Designing a minibinder for an AraC-like ligand binding domain from Listeria grayi

The target is an AraC-like ligand binding domain protein from Listeria grayi, and the sequence here may be just one domain of it. Its binding site spans a long N-terminal segment, several strands with their connecting loops, and one face of a helix.

Target sequence: MMQKRDGFKDEKHIVFPLDNQSELLAHLLIHGSYITEIGLYPSAQYHYRERFEGTPENILIYCIEGEGIIELLNKETIQLKNGEIFCIPAKTPHRYYTKGDHPWSILWIRFVSDITTNIGNVAKKKVKINLPAKKSLIQNHFIDLLDVSEKEHHLHHIIAASKLLELLLVEIYLLEDKVSYDKQNQYLTKCIRYMNENIEKELTLKDLTYQLNISQSYLGSIFKK

The starting binder has 85 residues, arranged as a long loop followed by two helices.

Starting sequence: PPPLFSDRPWREFDPNDPDAGVVPPKPGSPAYLLVRQLRRRRNGGNADNDEADELRDRQQRLRRRQRYLDRDDQRERRRRRRRRR

Structure prediction before any mutation:
Amino acid sequence: MMQKRDGFKDEKHIVFPLDNQSELLAHLLIHGSYITEIGLYPSAQYHYRERFEGTPENILIYCIEGEGIIELLNKETIQLKNGEIFCIPAKTPHRYYTKGDHPWSILWIRFVSDITTNIGNVAKKKVKINLPAKKSLIQNHFIDLLDVSEKEHHLHHIIAASKLLELLLVEIYLLEDKVSYDKQNQYLTKCIRYMNENIEKELTLKDLTYQLNISQSYLGSIFKK
Amino acid sequence: PPPLFSDRPWREFDPNDPDAGVVPPKPGSPAYLLVRQLRRRRNGGNADNDEADELRDRQQRLRRRQRYLDRDDQRERRRRRRRRR
Repeated sequence: MMQKRDGFKDEKHIVFPLDNQSELLAHLLIHGSYITEIGLYPSAQYHYRERFEGTPENILIYCIEGEGIIELLNKETIQLKNGEIFCIPAKTPHRYYTKGDHPWSILWIRFVSDITTNIGNVAKKKVKINLPAKKSLIQNHFIDLLDVSEKEHHLHHIIAASKLLELLLVEIYLLEDKVSYDKQNQYLTKCIRYMNENIEKELTLKDLTYQLNISQSYLGSIFKK
Repeated sequence: PPPLFSDRPWREFDPNDPDAGVVPPKPGSPAYLLVRQLRRRRNGGNADNDEADELRDRQQRLRRRQRYLDRDDQRERRRRRRRRR
């Protein structure tokens, strides 16, 4: 039986330089949510990982293609297929691997976040994304997050990654799958991209509403959630 | 102590061969399209330099595999293998 930990063609794997950076991790705009590692493993044939004591962080895995298995020690086995997301809780012994002849392609994040604590059962269940528009939205947020993560790890890029992580978690676990929801998420995505492109500028609510062609009341209602 | 999950014998590919066990994404697949999209965003436009991107990605894969093989996970795997015998 052959196994492969990493080294997949066209993989992405970014490690944030947060070790020995206790002041950075305590930063007001970061401490509530931060990424330690993020990646893309395309067509991960033979992929296998096992961690006897888990990891210090949560591990979110989004399967965009193929399928795999996630096993948590003394708990149920999770099959993860295209369009499905599972978050392995911090310090949980586990293994995961690609299944059969359909190797999974995954986007994944190792992270710490107060949002997962507040959501309650988020780490206990698989999330299935049925709407194609929501799959595209989630993938675009992963792409934005990968882009920011590949830049030099200056403070403002780490802050941007923290806030994009929070947005992604809210979209996966808090926002409902409805037709009107897809339109609301498109505006939210455009707003985040505009803020990321203009992070050095002082932004106002009017600047955002003008660029996104929406009302200030609507934009405010999105961010209150 | 007993093994954590499976006691199946697992063998690793040669860490010094960056192409060992590599299966490229199928053209047109979700993974293929995503990789190409990320390359376009990095290169600032429509045209990719596929040869340079391939070399960079291959070199990055090799460096990352070497780091992981030298870290605690490699020590942990070696101890587990000795216990299985």

Every structure and effect described here comes from a computational prediction, and none is measured. Each step changes the binder and is compared with the parent, the best design so far.

What happens on changing arginine 41 to lysine? The change is predicted to be neutral. In the binder's first helix, Arg41 lies against the target's Ile143 and forms salt bridges with its Asp144 and Asp147. Lysine keeps only the Asp144 bridge, which suggests that a simpler positive group is enough. The parent stays.

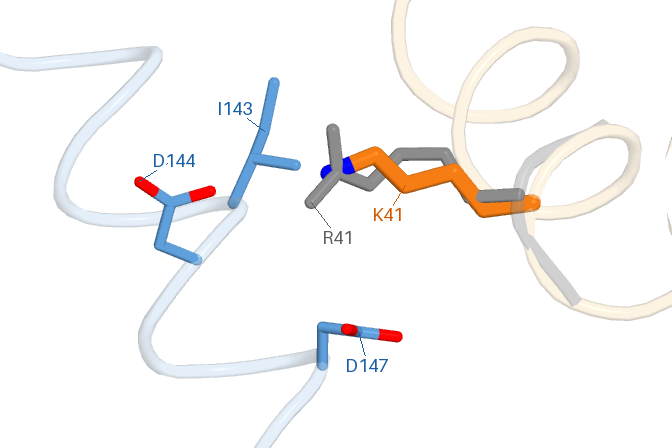
Arginine 41 to lysine near Ile143, Asp144 and Asp147, with the old side chain gray, the new one orange and the target's residues blue. Throughout, dashed lines are the polar contacts of just the one model drawn; the discussion ignores those that don't recur across predictions.

How about arginine 61 to tyrosine, in the second helix? By the model, this binder is less likely to bind. Arginine rests against the target's Gly7 and Phe8, whereas tyrosine finds no lasting partner and the binder shifts. A long, flexible side chain may follow this target loop better than a rigid ring. The change is dropped.

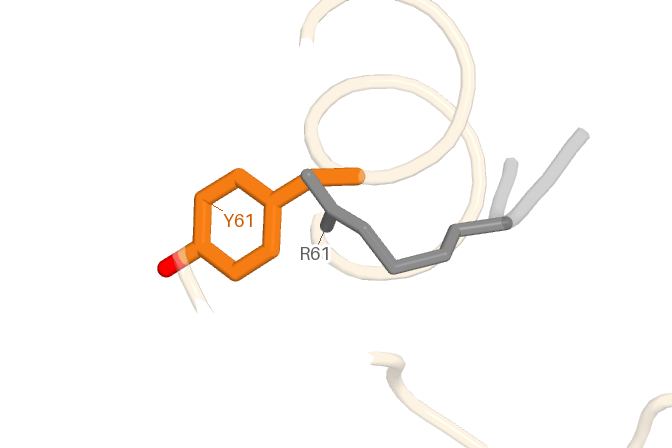
Arginine 61 to tyrosine, with the old binder laid onto the new pose and no target residue close enough to draw.

Does changing serine 6 to aspartate matter? The predicted stability of the complex holds steady. Both versions of this loop residue only graze the target's Arg95, so the added negative charge gains no salt bridge. Serine stays.

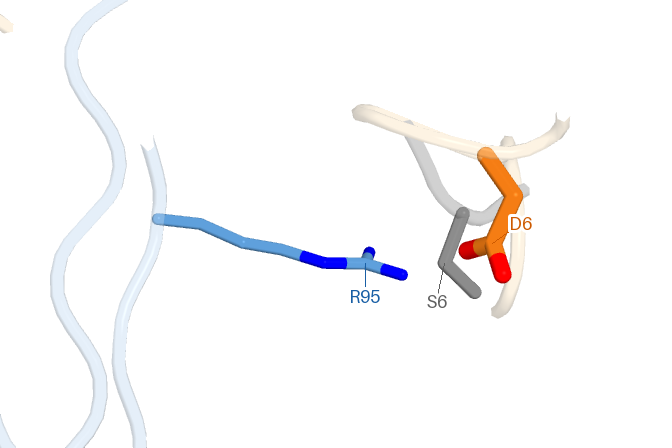
Serine 6 to aspartate beside the target's Arg95.

What does phenylalanine 5 to tyrosine do? It is predicted to be neutral and is not kept. The binder's Phe5 lies among target residues including Glu71, Leu73, His94 and Arg95. Tyrosine keeps Leu73, meets Arg51, Phe52 and Pro93, and hydrogen bonds to the backbone of His94. Apparently one set of contacts substitutes for the other.

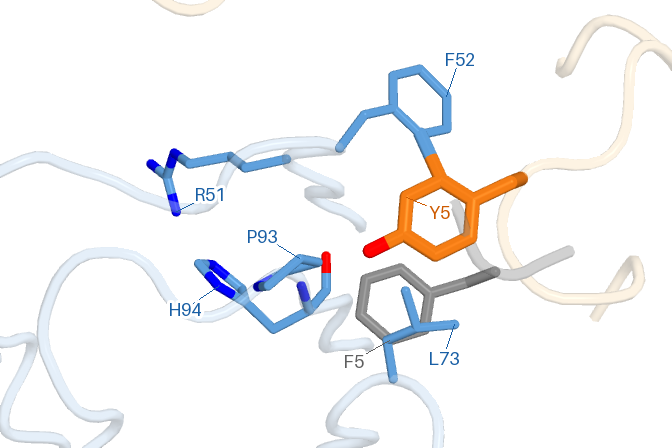
Phenylalanine 5 to tyrosine near the target's Phe52, Leu73, Pro93 and His94, with the old binder laid onto the new pose.

What if phenylalanine 5 to arginine, arginine 61 to tyrosine and arginine 80 to tyrosine come together? The set is predicted to destabilize the complex severely and is discarded. The binder can no longer be placed reliably, so its new contacts are unknown. Tyr61 is already unfavorable alone, and Arg5 would put a positive charge near the target's Arg95, while the binder's Arg80 has no regular partner to lose. The blame cannot be divided.

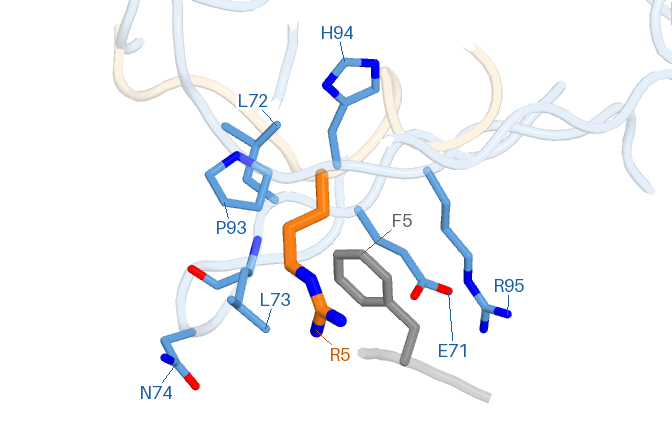
Phenylalanine 5 to arginine near the target's Leu73, His94 and Arg95, with the variant laid onto the earlier design's pose.

How does the binder fare with aspartate 7 to glutamate, arginine 71 to phenylalanine and arginine 79 to tyrosine? Together they are predicted to stabilize the complex, and this becomes the parent. None of the old residues has a lasting target contact, nor does Glu7. In the second helix, however, Phe71 meets the target's Val15 and Asp19, while Tyr79 lies along the target loop from Glu53 to Pro56 and hydrogen bonds to the Glu53 backbone. The rings plausibly extend the interface, though neither is tested alone.

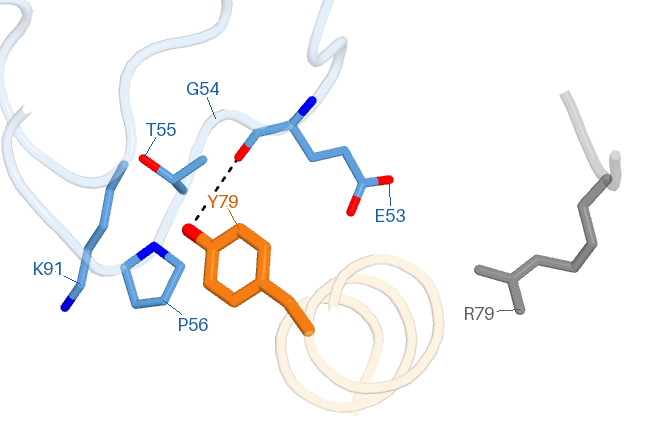
Arginine 79 to tyrosine beside the target's Glu53, Gly54, Thr55 and Pro56, with the old binder laid onto the new pose.

What comes of arginine 8 to glutamine? The model finds the binder about as likely to bind, and the parent stays. In the binder's loop, Arg8 touches the target's Tyr48 but also sits near its positively charged Arg95. Glutamine does neither, so the lost contact and the relieved repulsion may cancel.

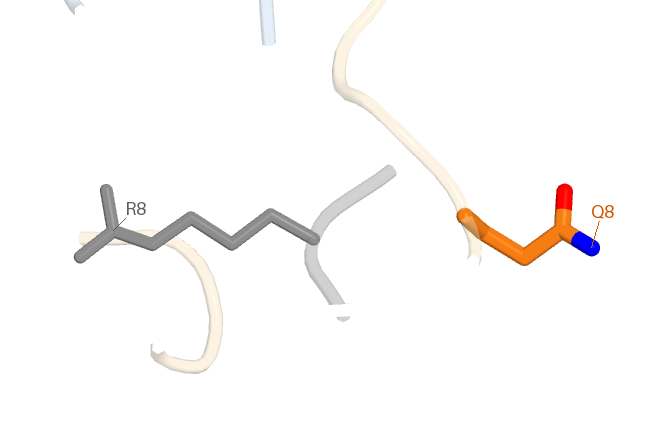
Arginine 8 to glutamine, with the old binder laid onto the new pose and no target residue close enough to draw.

What about alanine 20 to valine, glutamine 37 to arginine and arginine 42 to leucine? The combination is predicted to be deleterious and is dropped. Val20 keeps a backbone hydrogen bond with the target's Lys4. In the first helix, Arg37 turns glancing contacts into a hydrogen bond with the target's Asn140 and packing against its Ile143, and Leu42 removes a like charge beside its Lys12. These look harmless or helpful, so the contacts do not explain the result.

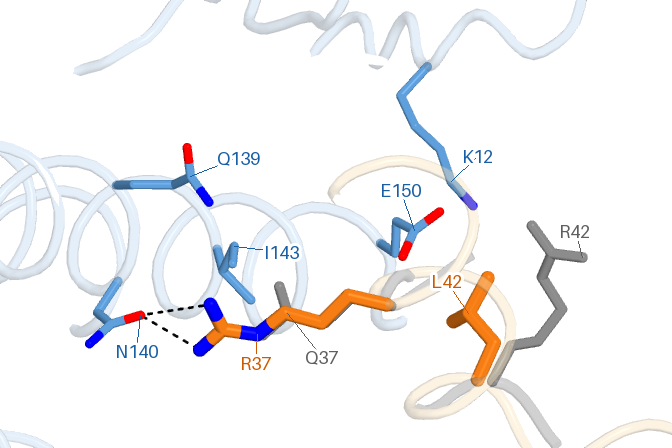
Glutamine 37 to arginine and arginine 42 to leucine near the target's Lys12, Asn140 and Ile143.

How does the loop respond to phenylalanine 5 to isoleucine, arginine 11 to lysine and valine 23 to isoleucine? The predicted effect is neutral, so none is kept. Ile5 trades the ring's broad contacts for the target's Glu50, and Ile23 still touches its Gln45. Lys11 preserves the hydrogen bonds to the target's Met1 and Gln3, which run from backbone to backbone and need no arginine side chain.

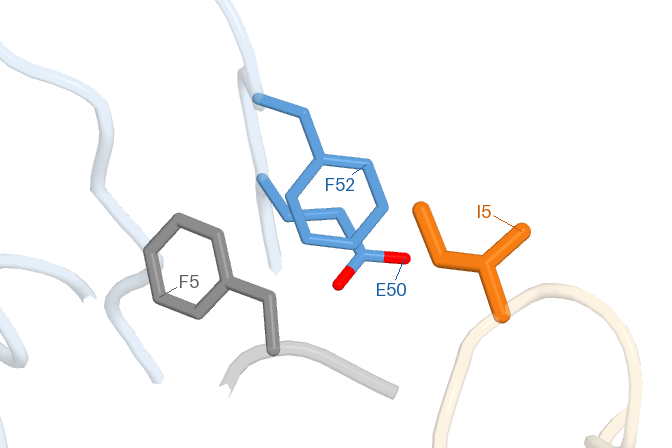
Phenylalanine 5 to isoleucine near the target's Glu50 and Phe52, with the old binder laid onto the new pose.

Does phenylalanine 71 to tyrosine make a difference? It is predicted to leave the complex about as stable. The ring stays against the target's Val15 but leaves its Asp19, and the hydroxyl gains no hydrogen bond to the target. Phenylalanine remains.

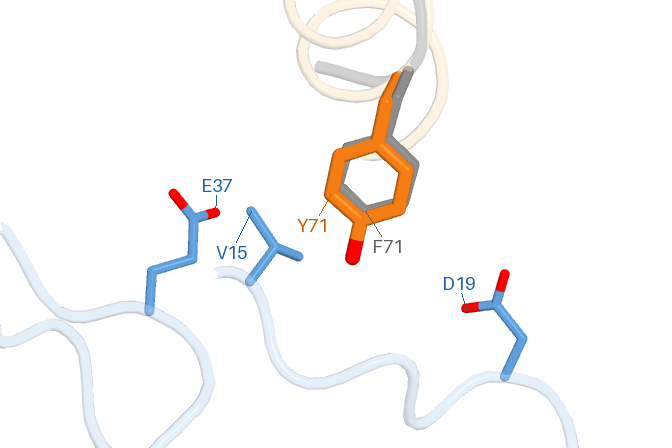
Phenylalanine 71 to tyrosine near the target's Val15, Asp19 and Glu37.

What is the effect of arginine 63 to glutamate? It is predicted to be beneficial, and it joins the parent. Neither residue holds a contact with the target, so the interface offers no direct explanation. One possibility is that a negative charge eases repulsion within the arginine-rich second helix.

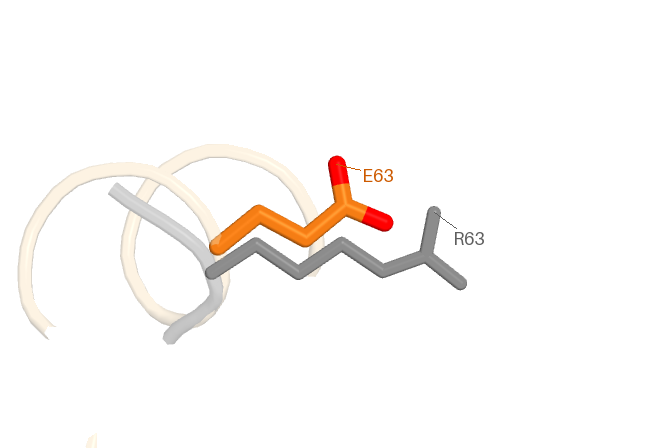
Arginine 63 to glutamate, with no target residue close enough to draw.

What follows from proline 9 to glutamate, glutamate 12 to aspartate and arginine 61 to leucine? The model rates this binder less likely to bind, and it is set aside. Position 9 loses a faint contact with the target's Met1, and the shorter Asp12 loses a salt bridge to its Arg5. Leu61 only brushes the target's Glu11, giving up Gly7, Phe8 and Lys9. That echoes the tyrosine result at 61, although the other changes may contribute.

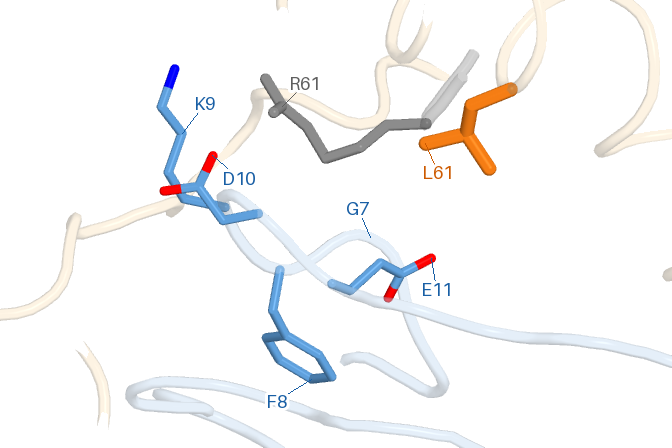
Arginine 61 to leucine beside the target's loop from Gly7 to Glu11.

And glutamine 37 to leucine, glutamate 54 to lysine and arginine 64 to glutamine? These are predicted to destabilize the complex, so the parent stands. Position 37 makes only light contact either way. Lys54 gives up a salt bridge with the target's Lys9, and Gln64 loses both a salt bridge and a hydrogen bond with its Glu11. Broken charge pairing is a likely cause.

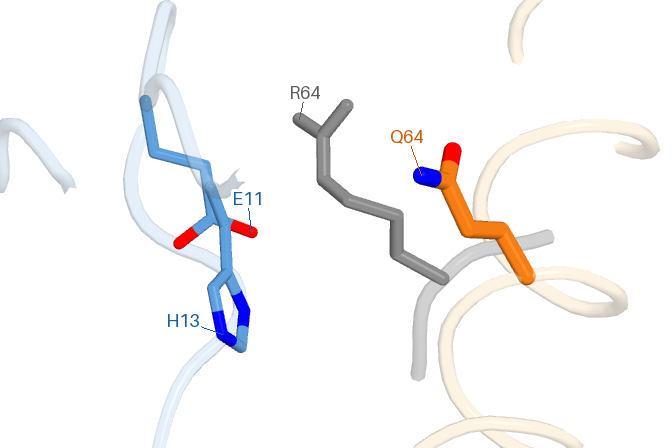
Arginine 64 to glutamine near the target's Glu11 and His13.

Where do leucine 34 to phenylalanine, arginine 42 to glutamate and leucine 69 to arginine lead? The binder is more likely to bind, by the model, and all three carry forward. Phe34 keeps leucine's contacts with the target's Leu40, Leu107, Gln139 and Ile143 and also reaches Ile64 and Leu146. Glu42 turns a like-charge encounter with the target's Lys12 into a salt bridge. Arg69 pairs with the target's Asp6, despite lying against its Arg5. Fuller packing and better charge matching could both contribute.

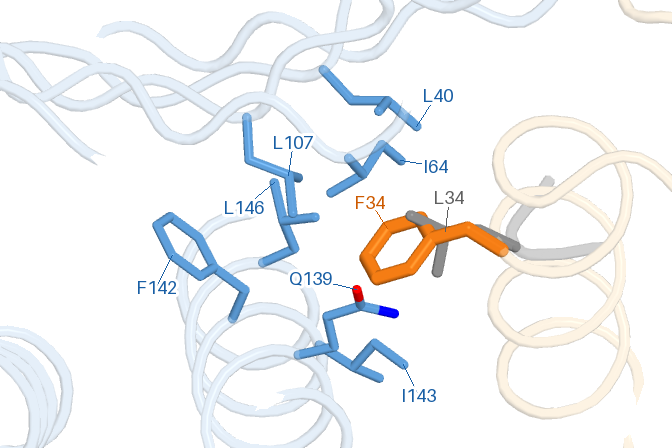
Leucine 34 to phenylalanine among the target's Leu40, Ile64, Leu107, Ile143 and Leu146.

What does arginine 75 to glutamate do? The reversal is predicted to be deleterious and is not kept. Arg75 pairs with the target's Glu37, though near its Arg110. Glutamate pairs with the target's Arg49 instead, and the binder's Tyr68 loses its own hold on Glu37. The new bridge seems not to repay the loss of that network.

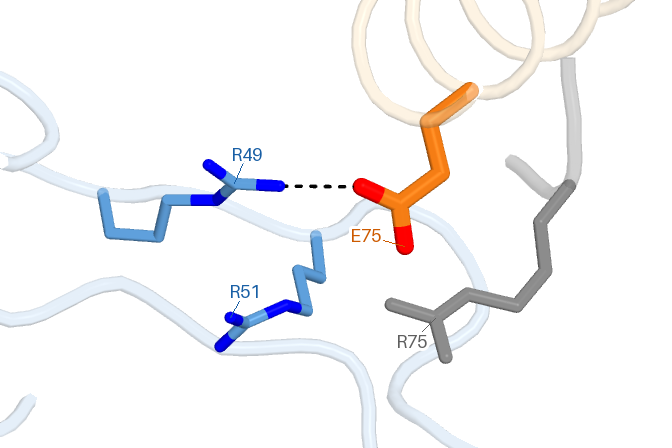
Arginine 75 to glutamate near the target's Arg49 and Arg51, with the old binder laid onto the new pose.

How do arginine 11 to isoleucine, tyrosine 68 to arginine and tyrosine 79 to arginine play out? They are predicted to destabilize the complex strongly and are discarded. Ile11 still touches the target's Met2 but loses the backbone pairing. Arg68 leaves the target's His13, Val15 and Glu37 for a bridge to Asp6, close to the like charge of Arg5. Arg79 lets go of the target loop around Glu53. Several separate footholds vanish at once, so no single change can be blamed.

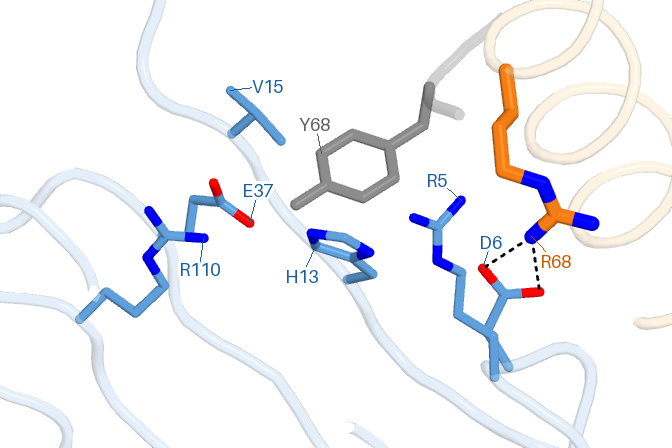
Tyrosine 68 to arginine near the target's Arg5, Asp6, His13, Val15 and Glu37.

What about valine 35 to alanine? By the model, the binder is far less likely to bind, and valine stays. Val35 sits against the target's Asp10 and Pro42, while alanine only skims Asp10 and Leu40. The binder's Phe34 also loses the target's Ile64, and its Ser29 loses a hydrogen bond to the target's Glu65. Valine's branched side chain probably helps seat the whole first helix.

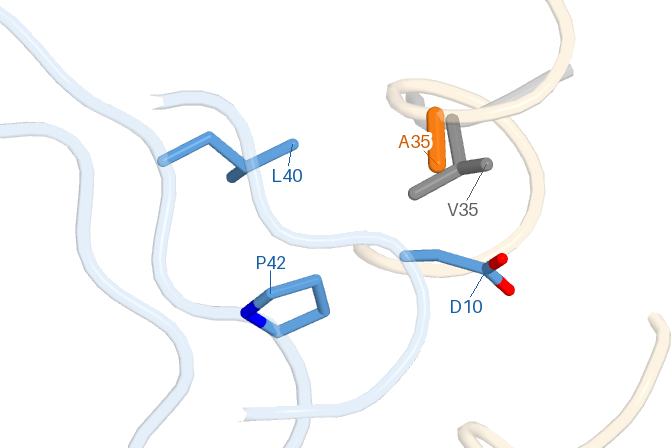
Valine 35 to alanine near the target's Asp10, Leu40 and Pro42.

What happens with phenylalanine 13 to isoleucine, phenylalanine 34 to tryptophan and phenylalanine 71 to leucine? The set is predicted to be neutral, leaving the parent in place. Ile13 loses the target's Lys4 but retains Met2, Tyr46 and backbone pairing with Gln3. Trp34 gains the target's Phe142 while losing Leu40 and Leu146, and Leu71, like the ring it replaces, now only brushes the target's Val15. These positions seem to tolerate other hydrophobic shapes, at least in combination.

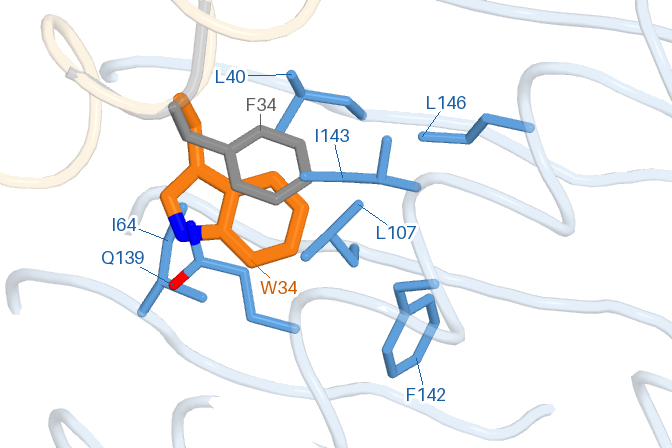
Phenylalanine 34 to tryptophan among the target's Ile64, Leu107, Phe142 and Ile143.

The best design overall carries Glu7, Phe34, Glu42, Glu63, Arg69, Phe71 and Tyr79. It is predicted to be far more likely to bind than the start, with a confidently modelled interface.

Final sequence: PPPLFSERPWREFDPNDPDAGVVPPKPGSPAYLFVRQLRRRENGGNADNDEADELRDRQQRLERRQRYRDFDDQRERRYRRRRRR

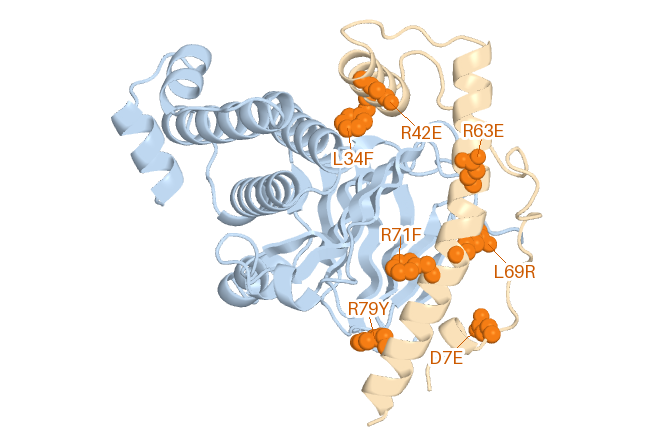
The final complex, with the target pale blue, the binder pale orange and the side chains that differ from the start as orange spheres.

For this target, the predictions favor a hydrophobic core on the binder's first helix: a large nonpolar residue at 34 facing the target's Leu107 and Ile143, with Val35 and Leu38 close by. In the second helix, they favor Arg61 along the target's N-terminal loop and Arg75 against its Glu37, the two arginines whose lone replacement is predicted to hurt. Combined changes also point to tyrosines at 68 and 79, acidic residues at 42 and 54 facing the target's Lys12 and Lys9, and arginines at 64 and 69 facing its Glu11 and Asp6. Glutamate is preferred over arginine at 63, even without a target contact.

The binder's loop appears more forgiving, with neutral variants keeping a hydrophobic or aromatic residue at 5 and the backbone pairing at 11 and 13. The predictions argue against shrinking Val35, replacing Arg61 with a ring, reversing the charge at 75, or giving up several footholds at once.